# Shaping a minibinder against a MurR/RpiR family regulator

The target was a MurR/RpiR family transcriptional regulator from Eubacteriales, and the sequence used may represent just one domain. The site was a largely helical surface mixing hydrophobic and polar side chains.

Target sequence: MVSAVVAKIIAMQQSLTVSENEIAQYVINNADAVVSSTITAIAKNTGTSEASINRFCKKIGFKGFNSFKIALAQENFYNSMKDLSDPGAQEGFVSTVSRDYRHVLANTTAMLDEDTIIEAADALRTASHIFIFALSYTSYVAHELEFKLSMVGLHAKAVVDISDIRICANNLTADDLVVVIAPTLMMRDLYHAIITCKDKGATLVSITSYDSPKLNALVDYKFIISDKITTQNSVSISNNLMFLFVTDVLYCGLLERDKNLKQRRLSNDAILNSAQSTDNYFFEF

Starting binder, 64 residues: MSEEERAREERRQRMLKVVRDSKEYWRNFLAELKREGNDLDSEEEVAEIIASLKRAEKEVEAMR

Computed backbone of the complex, before any changes:
């Protein structure tokens, strides 16, 4: 089974420098030894410095080496205990999917910064218009977020075609906000659209599976998720699981900070419930 | 002891070994963090992990 930490490193290898890739290769090939090693020993074995190791850990989404080592060591314990589970319970595919969900949720939760979530939620609340850029399978996440934001009276629109995204970006103002939901921003047309959004002065929120230094220069709020490729059931599990998690966390932060939005949500829930009442259906034939 | 009872006890002992080895690893990690004194967030997180392992140890000890 591929470690979630190792899988994240593999996902980032194309954006790593030569020295960062030496650290990455060492971790990929020696994950168990890294759990038992000091930062000094790893620096020696990779021909790098402790400062470089800490920068590498931060680049791959941890607060530093200690946070990185904690994540690796917790995975070892989890895997050791799962093989020794109660023999009266067989691990079926339902339990395996549930375990994979909990694993991915725990990893992404560890990477989220609550203050950044709160700031992004405040930006959503004050924007004149919210545009949600997504392509392919992430378009479903964009449409759900569009619906949820409309339920509280915010002006949100999912933009899910690359030509429409480019046109939308060209028409933005500084009072607008863009949420981009994509595995990577390193698609030429999407990347150029994001640059246009920044040039227009719009607030930019990104939710991606891959990180790069270029994102720090472009976006105001950056969220990196754990990719499902690190799970045992990656073919069966939704590509969108963690994108939905982050958009739900943002939405929760929005409602927690604004009683008027929460009240609008409750009022519109009552409308939705009445529309689904059996008294609302009728039959003619 | 029956063969089934012996197998259950052997598995329980292996689980106890994993939990106890993990507690020792995290205690050593916590001691290192406290010696350095520059990462209080990690100290708190490791302390919570140790507390969770103490609870898990009691649960495994109670299995029969």

All structures and binding effects described here were computed, not measured.

The binder's first helix lay along target Leu84, Met81, Phe77, Ala73 and Ile70, and also reached Val35. Its second helix met Ile70, Gln74 and Phe77, while Asp39 in the connecting loop hydrogen-bonded to target Asn66. Each round modified the incumbent, the best design so far.

## The two ends of the site

Round 1 combined p.Arg14Lys/p.Glu44Pro/p.Arg55Phe/p.Ala56Met. Binder Arg14 had rested against target Leu84, and the other three had no consistent contact. The variant was far less likely to bind, by the model, and could not be placed reliably on the target. Proline may have disturbed the second helix, but no single change could be blamed.

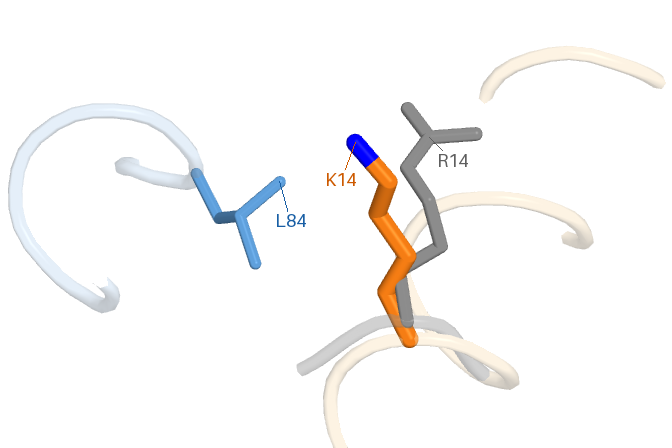
The p.Arg14Lys change near target Leu84, overlaid on the earlier design's pose, with the old side chain gray, the new one orange and target residues blue. Each close-up shows one of several predicted models, with close polar atoms joined by dashes; some don't hold up in repeat predictions, and the text doesn't count them.

In round 2, p.Asp41Tyr replaced an aspartate that only grazed target Lys63. This was predicted to be strongly deleterious. The tyrosine grazed Lys63 too, so contacts explained little, though losing a negative charge near the lysine may have mattered.

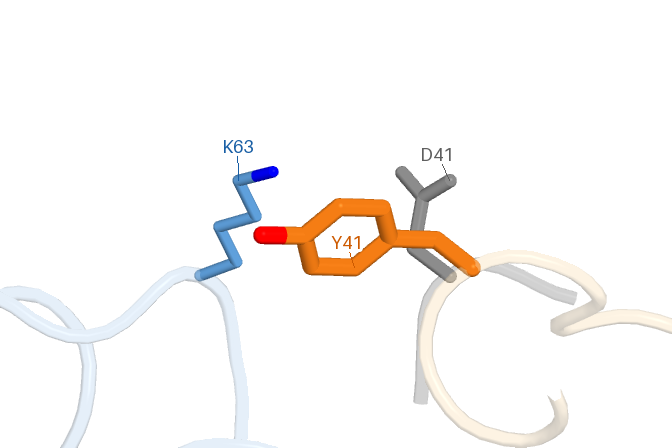
The p.Asp41Tyr change beside target Lys63.

## Around Lys69 and Ile70

Round 3 tested p.Phe29Asp, at a binder ring that lay against target Lys69 and Ile70. By the model, binding became much less likely, and no dependable pose emerged. The phenylalanine probably covered Ile70 and the hydrocarbon stem of Lys69, which a short, charged side chain could not do.

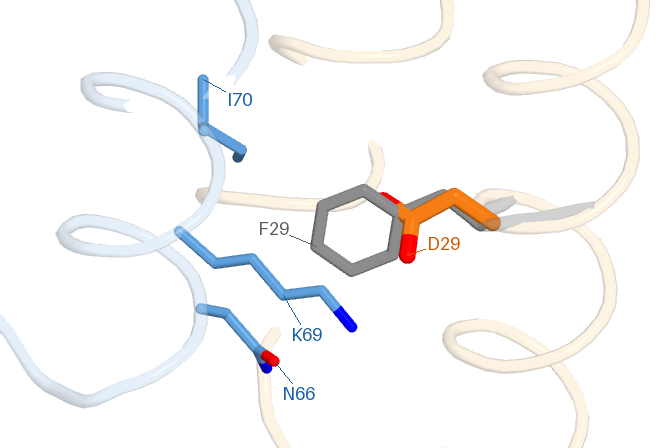
The p.Phe29Asp change, overlaid on the earlier design's pose, with target Asn66, Lys69 and Ile70.

Round 4 paired p.Phe29Tyr/p.Val46Ala, altering that same ring and a valine that also touched target Ile70. The pair was predicted to be deleterious. Tyr29 kept the ring's contacts and added a hydrogen bond to target Asn66, but Ala46 no longer held Ile70, and binder Trp26 lost target Gln74. The new bond apparently did not make up for the lost packing, although the changes were not separated here.

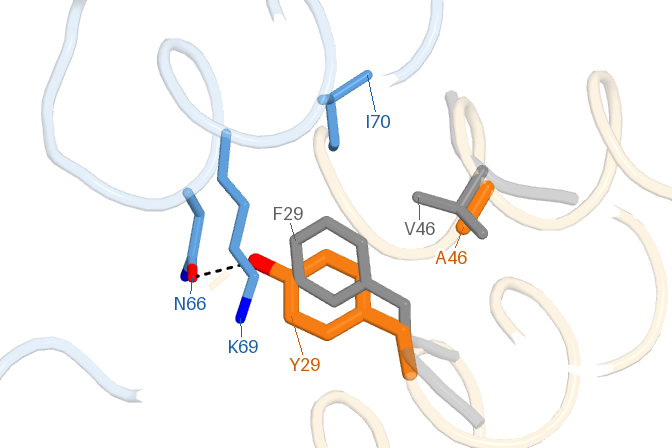
The p.Phe29Tyr/p.Val46Ala changes with target Asn66, Lys69 and Ile70.

## Leu84, Asn66 and Gln74

Round 5 introduced p.Arg14Tyr where the arginine met target Leu84. The model made this variant less likely to bind. Tyrosine still lay against Leu84, leaving the contacts uninformative; perhaps a flexible, positive side chain suited this edge better.

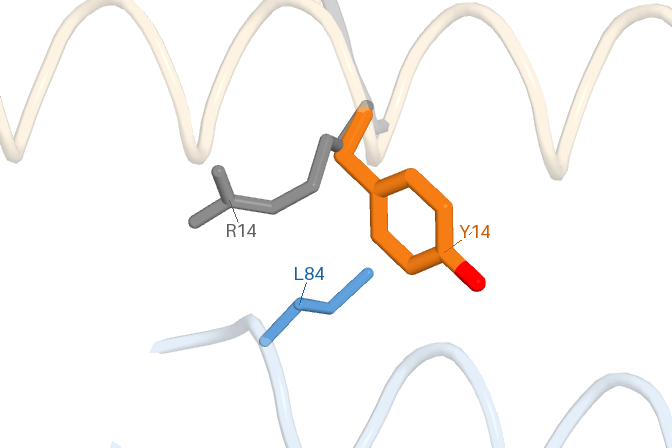
The p.Arg14Tyr change beside target Leu84.

In round 6, p.Leu33Tyr enlarged a residue that brushed target Asn66. The predicted effect was deleterious. Tyr33 came no closer to a firm contact, and the hydrogen bond from binder Asp39 to Asn66 disappeared, suggesting that the ring unsettled the loop.

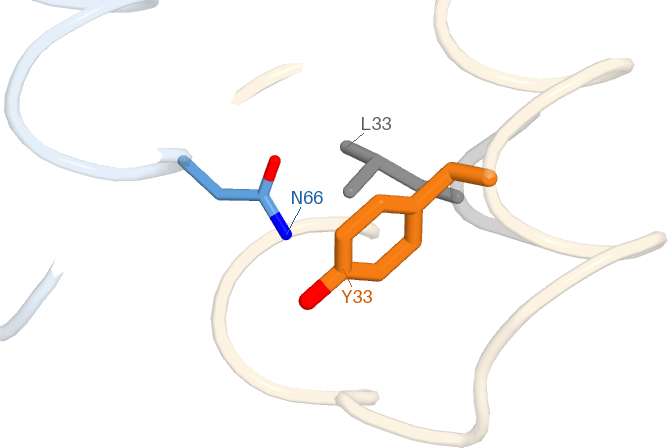
The p.Leu33Tyr change beside target Asn66.

Round 7 made p.Arg14Val/p.Ile49Asp, at residues lying against target Leu84 and Gln74, respectively. Together they were predicted to be severely deleterious, leaving the binder's position uncertain. Valine is a poorer helix former, and aspartate may have brought charge into a partly buried spot; either could have contributed.

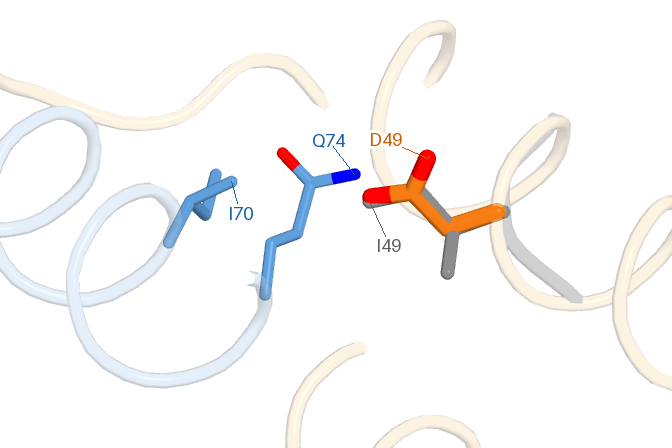
The p.Ile49Asp change, overlaid on the earlier design's pose, with target Ile70 and Gln74.

Round 8 brought p.Arg14Lys/p.Ser52Glu, changing the arginine on target Leu84 and a serine with no lasting target contact. This design was more likely to bind, by the model, and became the incumbent. Lys14 stayed on Leu84 and Glu52 gained no steady partner, so the gain had no obvious source at those contacts. Glutamate may have stabilized the helix. The result also suggested that Lys14 alone had not caused the loss in round 1.

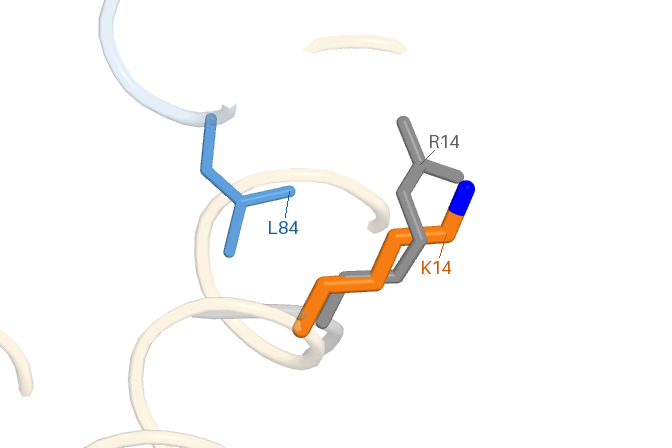
The p.Arg14Lys change beside target Leu84.

## The second helix and its neighbors

Round 9 tried p.Ile49Thr alone, at the isoleucine against target Gln74. It was predicted to be roughly neutral and was not kept. Thr49 hydrogen-bonded to Gln74, while binder Val18 lost a contact it had with Leu84 in the incumbent. Polar bonding and nonpolar packing seemed an even trade here.

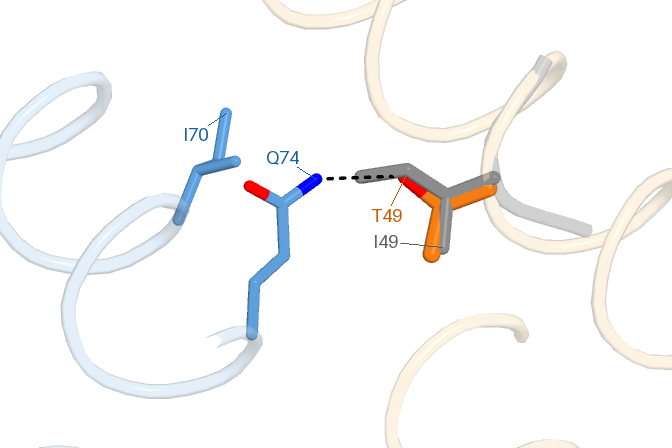
The p.Ile49Thr change with target Ile70 and Gln74.

Round 10 isolated p.Val46Ala, shortening the valine on target Ile70. Binding was less likely, by the model. Ala46 again lost its hold on Ile70; binder Phe29 picked up Asn66, but Val18 left Leu84 and Trp26 left Gln74. Valine's branches probably filled space that alanine could not, which may also explain round 4.

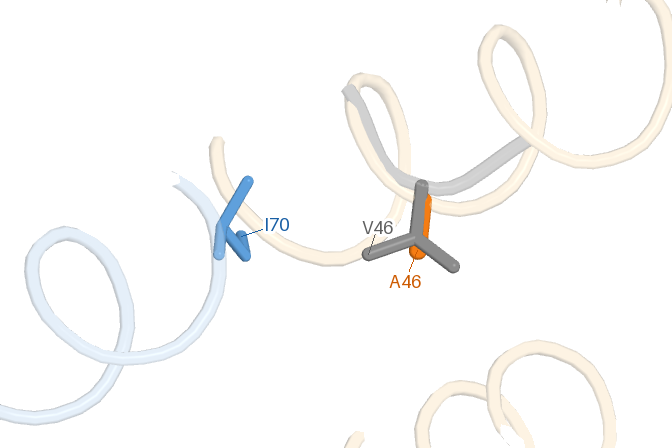
The p.Val46Ala change beside target Ile70.

Round 11 combined p.Arg11His/p.Tyr25Gln/p.Glu45Gln/p.Val46Ser. Binder Arg11 had touched target Leu84, and Glu45 and Val46 had touched Ile70. Tyr25 had lain against Val35 and Ala73 while hydrogen-bonding to the Val35 backbone. The set was predicted to be strongly deleterious.

His11 stayed on Leu84 and bonded to its backbone, Gln45 retained Ile70, and binder Phe29 and Leu33 settled against Asn66. However, Gln25 kept only the Val35 packing, Ser46 scarcely reached Ile70, and Trp26 again lost Gln74. The losses at positions 25 and 46 were plausible, unproven causes.

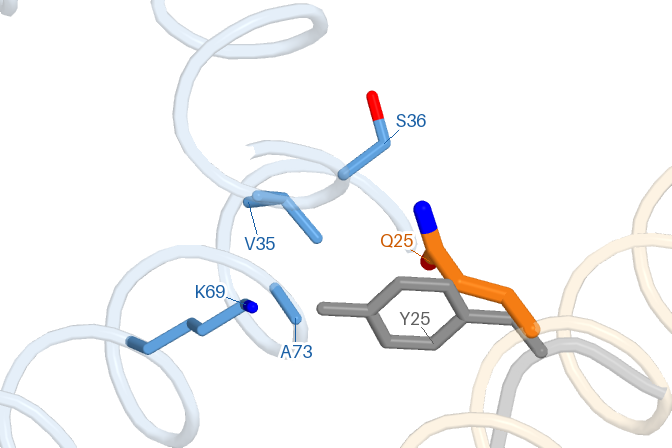
The p.Tyr25Gln change with target Val35, Ser36, Lys69 and Ala73.

## Phe77 and Ala73

Round 12 made p.Ser22Asn/p.Asn38Lys/p.Ile49Thr/p.Ala56Ile. Binder Ser22 had touched target Phe77 and Ile49 had touched Gln74, whereas Asn38 and Ala56 had no regular partner. The combination was predicted to be beneficial, and all four changes entered the incumbent. Asn22 remained on Phe77, Lys38 made no steady contact, Thr49 bonded to Gln74, and Ile56 now reached Phe77. Since Thr49 alone had been neutral, extra hydrophobic cover on Phe77 was an attractive explanation, though never tested separately.

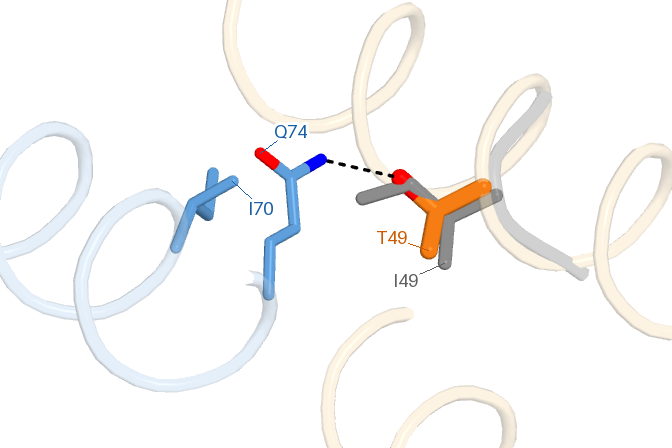
The p.Ile49Thr change with target Ile70 and Gln74.

In round 13, p.Trp26Phe shrank a ring spanning target Ile70, Ala73 and Gln74. By the model, the variant was more likely to bind, and it became the incumbent. Phe26 packed only on Ala73. The smaller ring may have fitted more comfortably between the helices, and the Gln74 contact lost in earlier rounds was evidently dispensable.

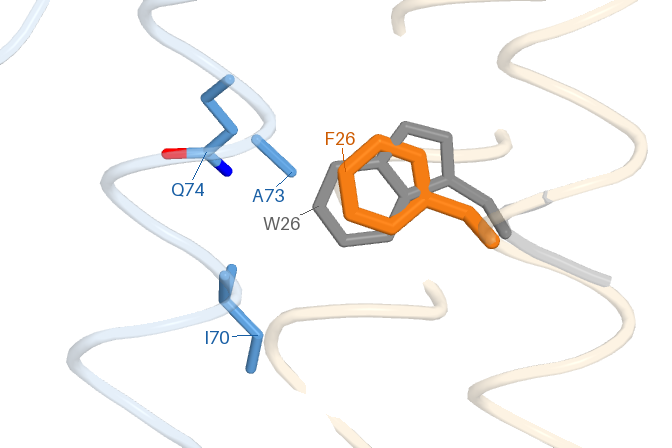
The p.Trp26Phe change with target Ile70, Ala73 and Gln74.

Round 14 applied p.Phe26Met to that ring on target Ala73. The change was predicted to be deleterious. Met26 only skimmed Ile70 and Ala73, and binder Tyr25 lost Ala73, although Phe29 gained Asn66. A rigid ring probably supported this patch better than a flexible chain.

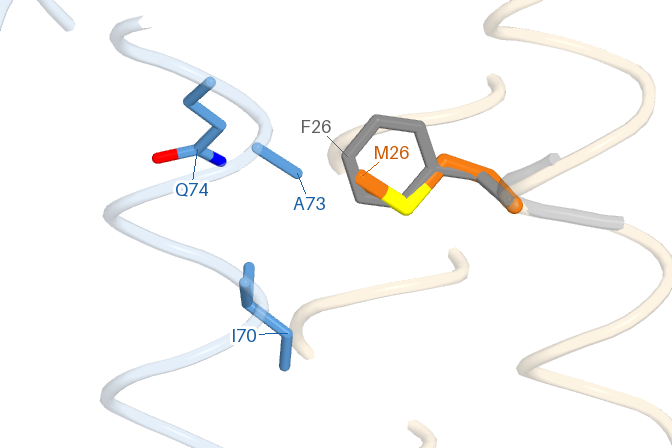
The p.Phe26Met change with target Ile70, Ala73 and Gln74.

## What the target wants

The best design came from round 13 and carried p.Arg14Lys/p.Ser22Asn/p.Trp26Phe/p.Asn38Lys/p.Ile49Thr/p.Ser52Glu/p.Ala56Ile. It was far more likely to bind than the starting design, by the model, with a confidently predicted interface.

Final sequence: MSEEERAREERRQKMLKVVRDNKEYFRNFLAELKREGKDLDSEEEVAETIAELKRIEKEVEAMR

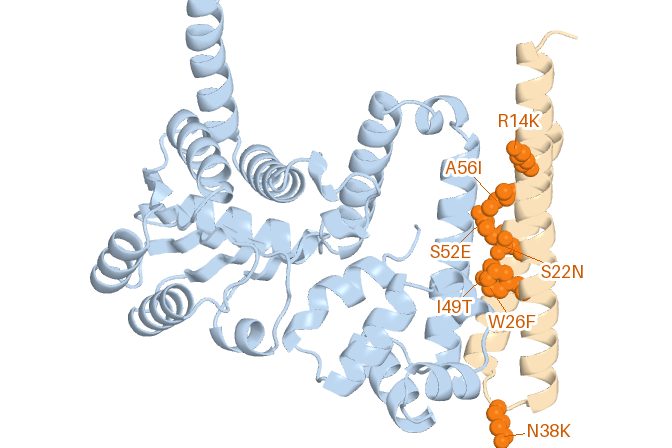
The whole final complex, with the target pale blue, the binder pale orange and side chains that differ from the start as orange spheres.

The predictions favored a well-fitted hydrophobic center. Binder Met15, Val18, Val19, Leu53 and Ile56 covered the Phe77, Met81 and Leu84 stretch, though none was varied alone. Target Ala73 was best served by phenylalanine at binder position 26, ahead of tryptophan or methionine, and Ile70 by Phe29 and Val46.

Around that center, the favored design kept Lys14 on Leu84, Tyr25 bonded to the Val35 backbone, Asp39 bonded to Asn66, and Asp41 in a salt bridge with Lys63. Opposite Gln74, position 49 accepted isoleucine or threonine. The predictions argued against aspartate at 29, smaller side chains at 46, and tyrosine at 14, 33 or 41. A new hydrogen bond was not in itself enough to improve a design.